The target is a Halobacterial output domain-containing protein from Haladaptatus.

Target sequence: MTSGDQFEPSTKTVNSLAIVEAVANREGVPALQLQPPLYEAVDPDALDTLLTTERSVSQSPITIQFEYAGYRIIVDSDDEFRIE

Starting binder sequence: SLLYARLRQITIDLLLGFAKAQAKNGGRNFPRSLTITFGIDDDDVFRANRDALIDVAKKYPDNVTFDDKNREITITAKDAKVAKEIAEEIEALR

Structure prediction before any mutation:
């Protein structure tokens, strides 16, 4: 929705933060108040590695689905995620 | 290849992270599941690893599906113990 930032997609936490912010927005709360924290649902470093790795490949052959804060999160390696 | 080795490592890390997250939340089965699908596009890498991936799927038939036609493996972990066991099986494929 709001593209928040990103001239430099160089830090792993930026992508994990985007998921937290999107869920917080749907919950109607500030991201800092969202419970549970993301690391209680998924390894955020592994997520960020996926989201920043293989940009030289037009499409990564990996997809991840997990549950976070009552939502199903679907992530692939082309910088997209969906919340269902 | 480097891509396959990278996808394997990401998969292992996600499974171990899931196991840690479930263990920390103490038997409430939260997070409830983690599903990972990855494919192998390189013919040589696929042929070299196909039978080992089929063996993992046979060992964990309720959690691991190997799609020979699409050259994909799908792993669904629903508890910490199985997630750790599958992560160890994938690590052993090296």
């Amino acid at each position: 929705m709001t593209s928040g930032d990103q001239f430099e997609p160089s830090t792993k936490t930026v992508n994990s933060l985007a998921i937290v912010e999107a869920v917080a927005n749907r919950e109607g709360v500030p991201a800092l108040q969202l419970q549970p924290p993301l690391y209680e649902a998924v390894d955020p470093d592994a997520l960020d590695t996926l989201l920043t790795t293989e940009r030289s490949v037009s499409q990564s052959p990996i997809t991840i689905q997990f549950e976070y804060a009552g939502y199903r999160i679907i992530v692939d390696s082309d910088d997209e995620f969906r919340i269902e | 290849s480097l891509l396959y080795a990278r996808l394997r490592q990401i998969t292992i890390d996600l499974l171990l992270g899931f196991a840690k997250a479930q263990a920390k939340n103490g038997g409430r089965n939260f997070p409830r599941s983690l599903t990972i699908t990855f494919g192998i596009d390189d013919d040589d890498v696929f042929r070299a690893n196909r039978d080992a991936l089929i063996d993992v799927a046979k060992k964990y038939p309720d959690n691991v599906t190997f799609d020979d036609k699409n050259r994909e493996i799908t792993i669904t972990a629903k508890d910490a113990k199985v997630a750790k066991e599958i992560a160890e099986e994938i690590e052993a494929l090296r």

All structures and binding effects described here are computed, and none has been measured.

## Trial 1: L7E

L7, in the binder's first helix, rests against target P61 and I62. Binding after L7E is predicted to be stronger, and the variant becomes the current lead. The glutamate lies against target S60 instead, while binder L3 loses contact with target P61. A polar side chain may suit the edge of this loop, although the contacts do not clearly explain the gain.

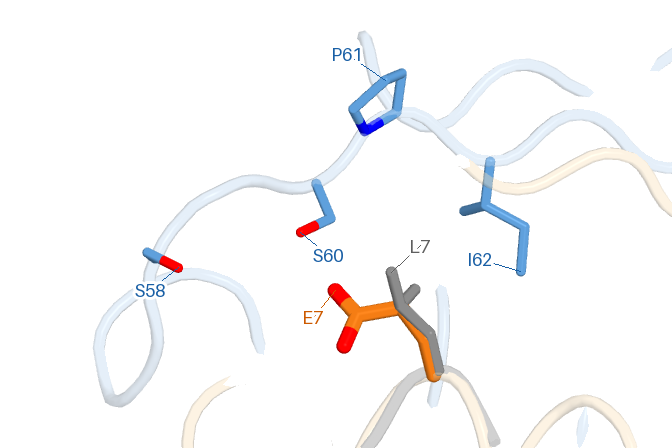
L7E beside target S58, S60, P61 and I62, with the old side chain in gray, the new one in orange and target residues in blue. Throughout, dashed lines are the polar contacts of just the one model drawn; the text goes by what most predictions agree on, which may be fewer bonds.

## Trial 2: L14I/L34Y

Binder L14, also in the first helix, contacts target A46 and I64, while L34, in the first strand, only grazes target I64, Q65 and F66. The L14I/L34Y variant is expected to bind far worse. I14 adds target L47 to its contacts and Y34 meets target V42 and F66, but binder P31 and I36 separate from target A41 and I62, respectively. The branched isoleucine or the bulkier tyrosine may disturb the neighbouring packing; their effects cannot be separated.

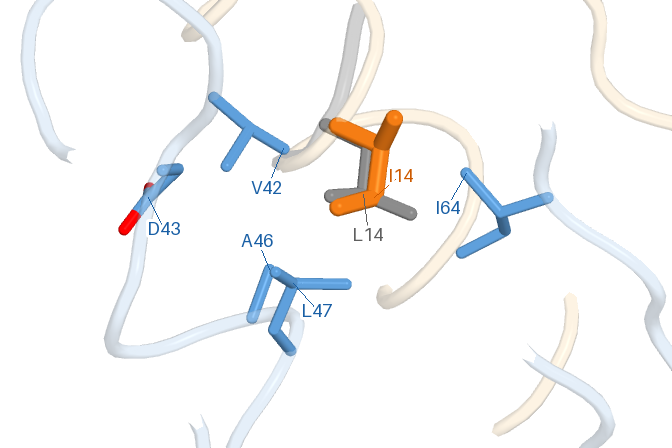
L14I with target V42, D43, A46, L47 and I64.

## Trial 3: D41Q

Binder D41 sits in a loop and brushes target S58, Q59 and S60. In predicted binding, D41Q and the current lead are roughly tied, so the lead is kept. Q41 forms a backbone hydrogen bond to target S60. Such a bond needs no particular side chain, and the charge here seems to matter little.

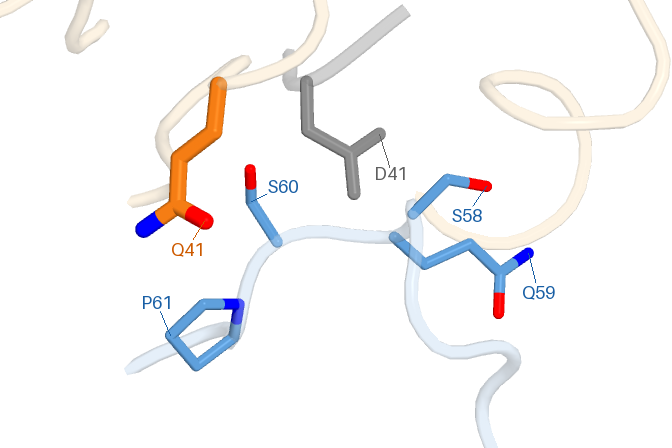
D41Q with target S58, Q59, S60 and P61.

## Trial 4: L14E

This substitution places an acid at binder position 14, where leucine contacts target A46 and I64. Binding after L14E is computed to be far weaker, and the lead is unchanged. The variant cannot be placed reliably on the target, so its contacts are unknown. A likely cause is the cost of burying a carboxylate against a nonpolar surface.

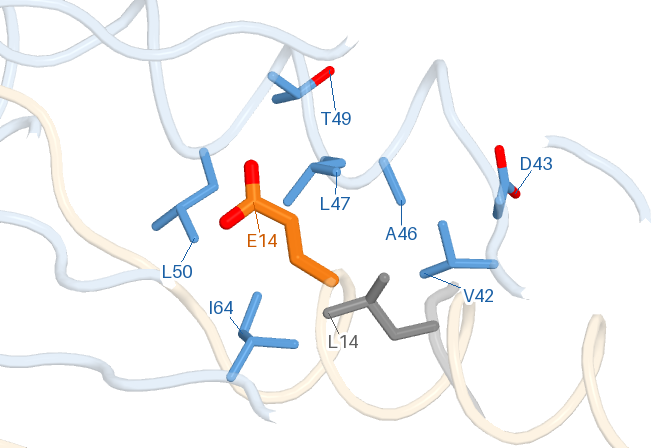
L14E, with the variant overlaid on the earlier design's pose, near target V42, D43, A46, L47, T49, L50 and I64.

## Trial 5: G17L

G17, in the binder's first helix, makes only slight contact with target D43. The G17L variant is predicted to bind worse and is set aside. The leucine lies against target V42 and D43, but the added contact brings no benefit. The helix may approach too closely here to accommodate a side chain of this size.

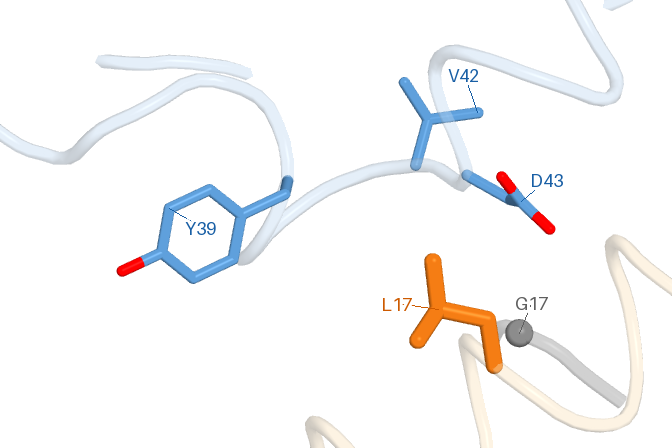
G17L with target Y39, V42 and D43.

## Trial 6: P31I/T35D

Binder P31, in the loop before the first strand, rests on target A41, and T35 within that strand pairs with target Q65 through backbone hydrogen bonding. Between P31I/T35D and the current lead, the predicted advantage goes to the lead. D35 keeps the pairing and forms a salt bridge with target R72, but I31 only skims target E67. Binder R32 trades its salt bridge with target E67 for a hydrogen bond to the backbone of target E40. Losing the proline may reshape the loop, or aspartate may suit the strand poorly; either could outweigh the new charge pair.

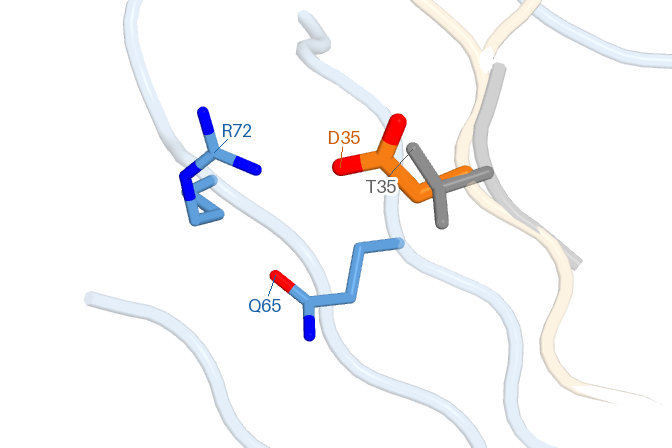
T35D with target Q65 and R72.

## Trial 7: I36L

I36, in the binder's first strand, sits against target I62. Binding after I36L is modelled as weaker, so isoleucine stays. The leucine contacts target I64 instead. Because the two residues are isomers, shape is the likely cause: β-branching favors a strand and may direct the side chain toward target I62.

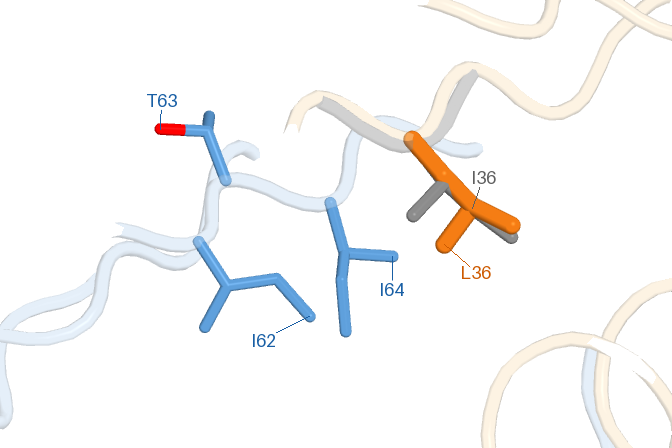
I36L with target I62, T63 and I64.

## Trial 8: L14M

Methionine now replaces binder L14, the residue facing target A46 and I64. The L14M variant is expected to bind about as well as the current lead, which is retained. M14 keeps those contacts and extends to target V42 and L47. Binder E7 gains a hydrogen bond to the backbone of target S60 and binder I10 reaches target I62, while binder R32 loses its salt bridge with target E67. The patch appears to accept a flexible nonpolar chain, without rewarding the extra reach.

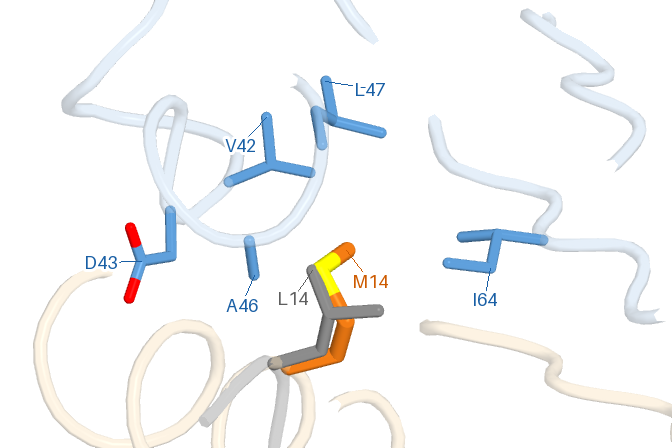
L14M with target V42, D43, A46, L47 and I64.

## Trial 9: E7K/L34K

Binder E7 lies against target S60, and binder L34 sits lightly beside target I64, Q65 and F66. The computed comparison favors the current lead over E7K/L34K by a wide margin. The binder adopts a different pose, in which K7 has no stable partner and K34 just reaches target A41. A charge at position 34 may be incompatible with the nonpolar groups nearby, but neither lysine is tested alone.

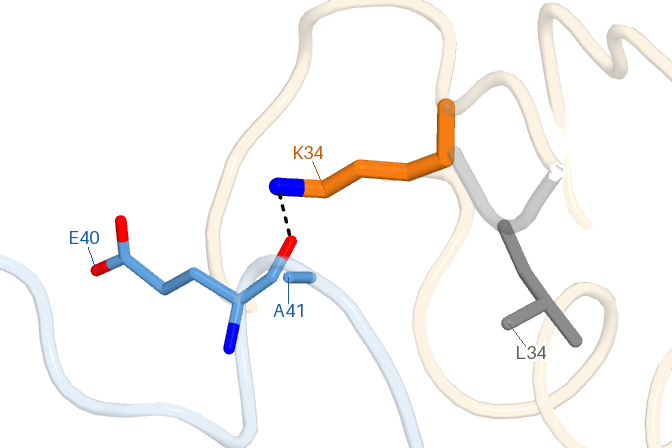
L34K, with the old binder overlaid on the new pose, near target E40 and A41.

## Trial 10: N25R

N25, in a binder loop, makes marginal contact with target E40. Binding after N25R is predicted to be about the same, and the substitution is not carried forward. The arginine finds no lasting partner despite the nearby acid, and binder I36 loses contact with target I62. Position 25 is probably too peripheral to hold a salt bridge.

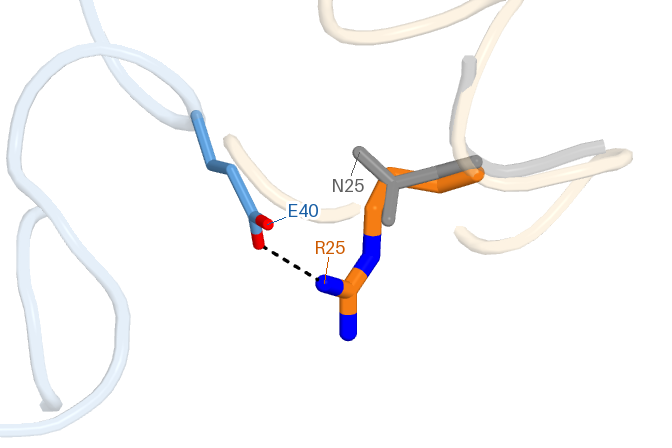
N25R with target E40.

## Trial 11: E7R/F38L

Binder E7 contacts target S60, and F38, in the loop after the binder's first strand, rests on target I62. The E7R/F38L variant is predicted to bind better and becomes the current lead. R7 lies along target E54 and I62, forming a salt bridge with E54 and a hydrogen bond to the backbone of target S60. L38 preserves the contact with I62.

Elsewhere, binder R6 gains a salt bridge with target E54 and a hydrogen bond to the backbone of target T53, and binder Q22 bonds to the backbone of target E40. Binder P31, R32 and I36 lose their respective contacts with target A41, E67 and I62. Arginine's reach and charge plausibly suit this site, but the smaller residue at position 38 may also contribute.

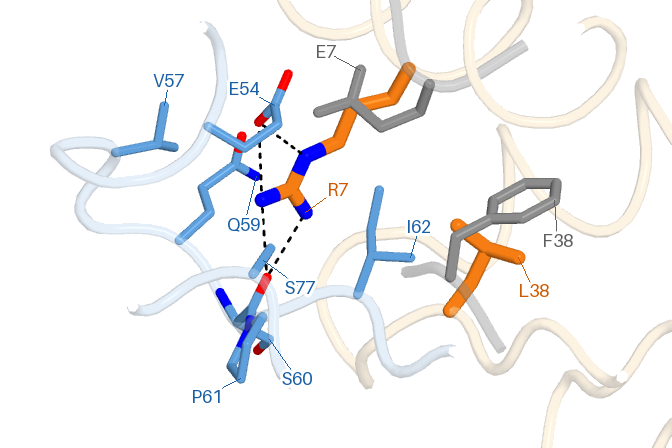
E7R/F38L with target E54, V57, Q59, S60, P61, I62 and S77.

## Trial 12: I10V/Q22R

Both positions lie in the binder's first helix, where I10 contacts target L50 and E54 and Q22 hydrogen-bonds to the backbone of target E40. In modelled binding, the current lead holds a large advantage over I10V/Q22R. V10 contacts target T49 instead, and R22 has no steady partner. Binder R6 loses its bonds to target T53 and E54, and binder R32 its bond to target E40, although binder F30 and P31 settle against the target's E40–A41 region. Poorer filling by valine and the loss of the glutamine's hydrogen bond are both plausible causes.

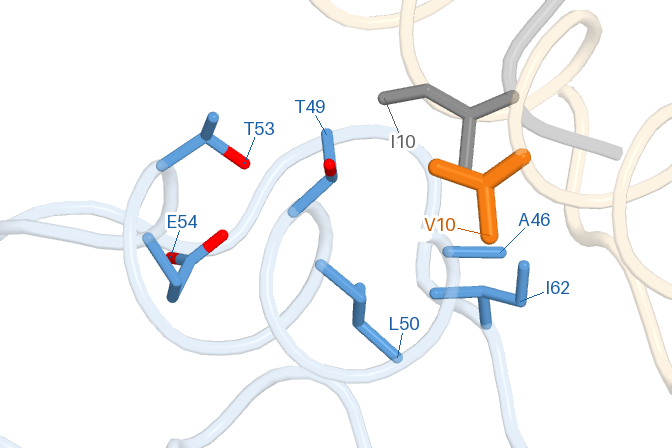
I10V with target A46, T49, L50, T53, E54 and I62.

## Trial 13: L3Y

L3, near the start of the binder's first helix, contacts target V57 and Q59. Binding after L3Y is expected to be weaker, so leucine is kept. The tyrosine only grazes target V57, and binder R6 loses its bonds to target T53 and E54. The rigid ring may fit this end of the interface less well than an aliphatic chain.

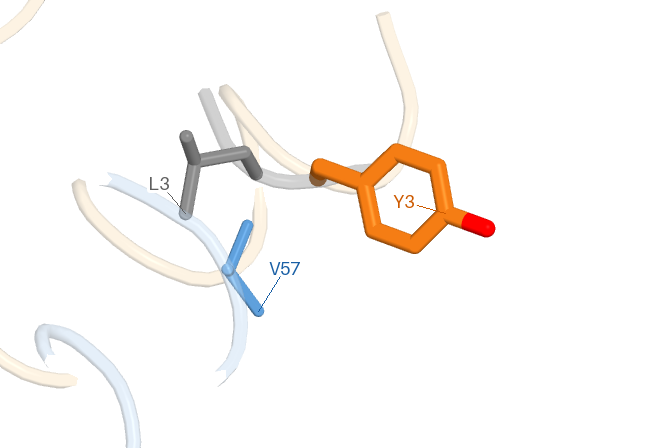
L3Y, with the old binder overlaid on the new pose, near target V57.

## Trial 14: T35I

Binder T35 pairs backbone to backbone with target Q65. The T35I variant is computed to bind better and becomes the current lead. I35 maintains the pairing and also lays its side chain against Q65. Binder R7, I10 and I36 gain contacts with target V57, T53 and I62, respectively, while binder L3 leaves target Q59 and binder R6 loses its bonds to target T53 and E54.

Isoleucine retains threonine's strand-favoring branch and adds nonpolar surface, which probably accounts for the gain. The R6 bonds, also lost in the two preceding trials, appear dispensable.

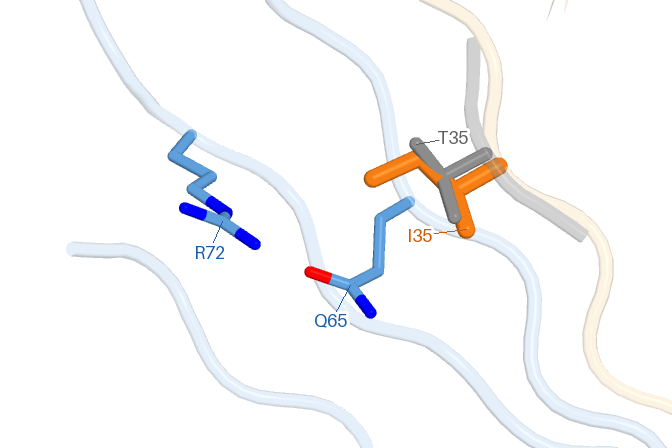
T35I with target Q65 and R72.

## Trial 15: G17D

Aspartate replaces binder G17, which lies lightly against target D43. Between G17D and the current lead, the prediction strongly favors the lead. The pose shifts and D17 only skims target A46, while binder R7, I10 and L14 lose contact with target V57, T49 and L47, respectively. Since leucine is also unfavorable here, crowding is a likely cause, perhaps compounded by repulsion from target D43.

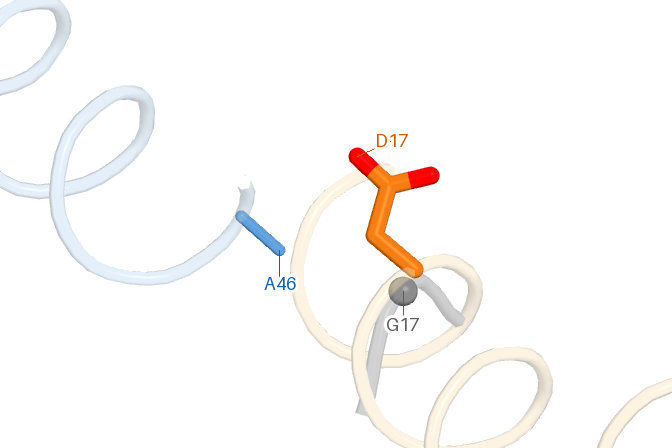
G17D, with the old binder overlaid on the new pose, near target A46.

## Trial 16: L38M

Binder L38 rests on target I62. Binding after L38M is predicted to be far weaker, and leucine is retained. M38 leaves I62 and only brushes target P61. Binder R7, I10 and L14 separate from target V57, T53 and L47, respectively, and new contacts from binder A21, P31 and R32 to target E40, A41 and E67 do not compensate. Leucine and phenylalanine both engage I62, which suggests that this site needs a more rigidly shaped nonpolar group than methionine offers.

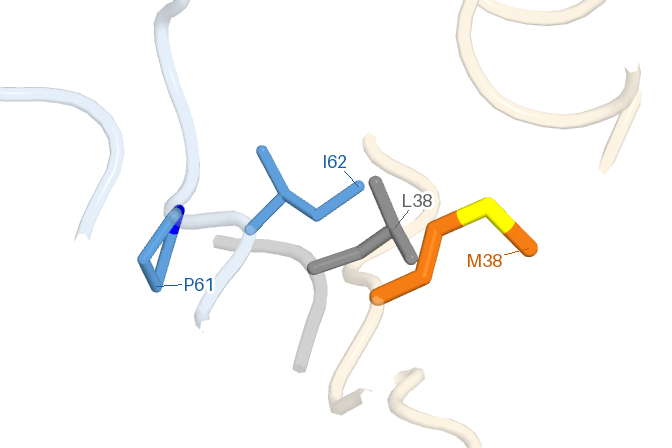
L38M with target P61 and I62.

## The final design and the target's preferences

The best design is the lead from trial 14, which carries L7R/T35I/F38L relative to the start. It is predicted to bind far better than the starting design, and its interface is modelled with confidence.

Final binder sequence: SLLYARRRQITIDLLLGFAKAQAKNGGRNFPRSLIITLGIDDDDVFRANRDALIDVAKKYPDNVTFDDKNREITITAKDAKVAKEIAEEIEALR

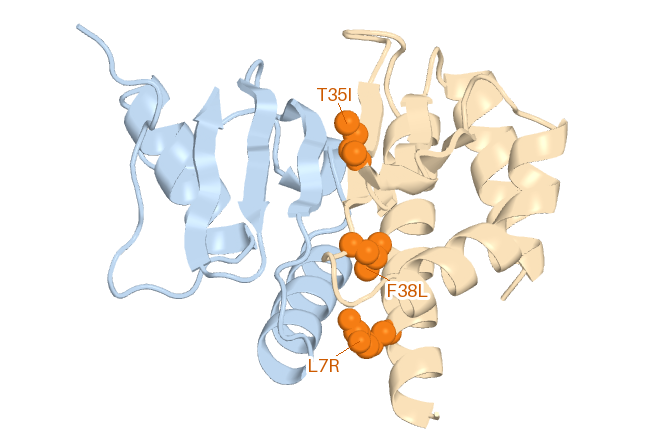
The whole final complex, with the target in pale blue, the binder in pale orange and the side chains that differ from the start as orange spheres.

The predictions favor a binder that combines a helix on the target's nonpolar surface with a strand paired to target T63 and Q65. On the helix, they favor leucine at position 3 against target V57, isoleucine at 10 against target T49, L50 and T53, and leucine or methionine at 14 against target A46, L47 and I64. Glycine is preferred at 17. The best design also has arginine at 7 beside target E54 and glutamine at 22 bonded to the backbone of target A41, though neither contribution is isolated.

Along the strand and the following loop, the favored arrangement places binder L34 on target F66, the β-branched I35 on target Q65, and binder I36 and L38 on target I62. Binder positions 25 and 41 tolerate the polar substitutions tried.

The predictions argue against an acid at binder position 14, leucine or aspartate at 17, tyrosine at 3, leucine at 36 and methionine at 38. They also warrant caution with lysine or tyrosine at 34, each tested only alongside another change. Overall, they favor well-fitted nonpolar side chains, and an added contact or salt bridge does not by itself signal a better design.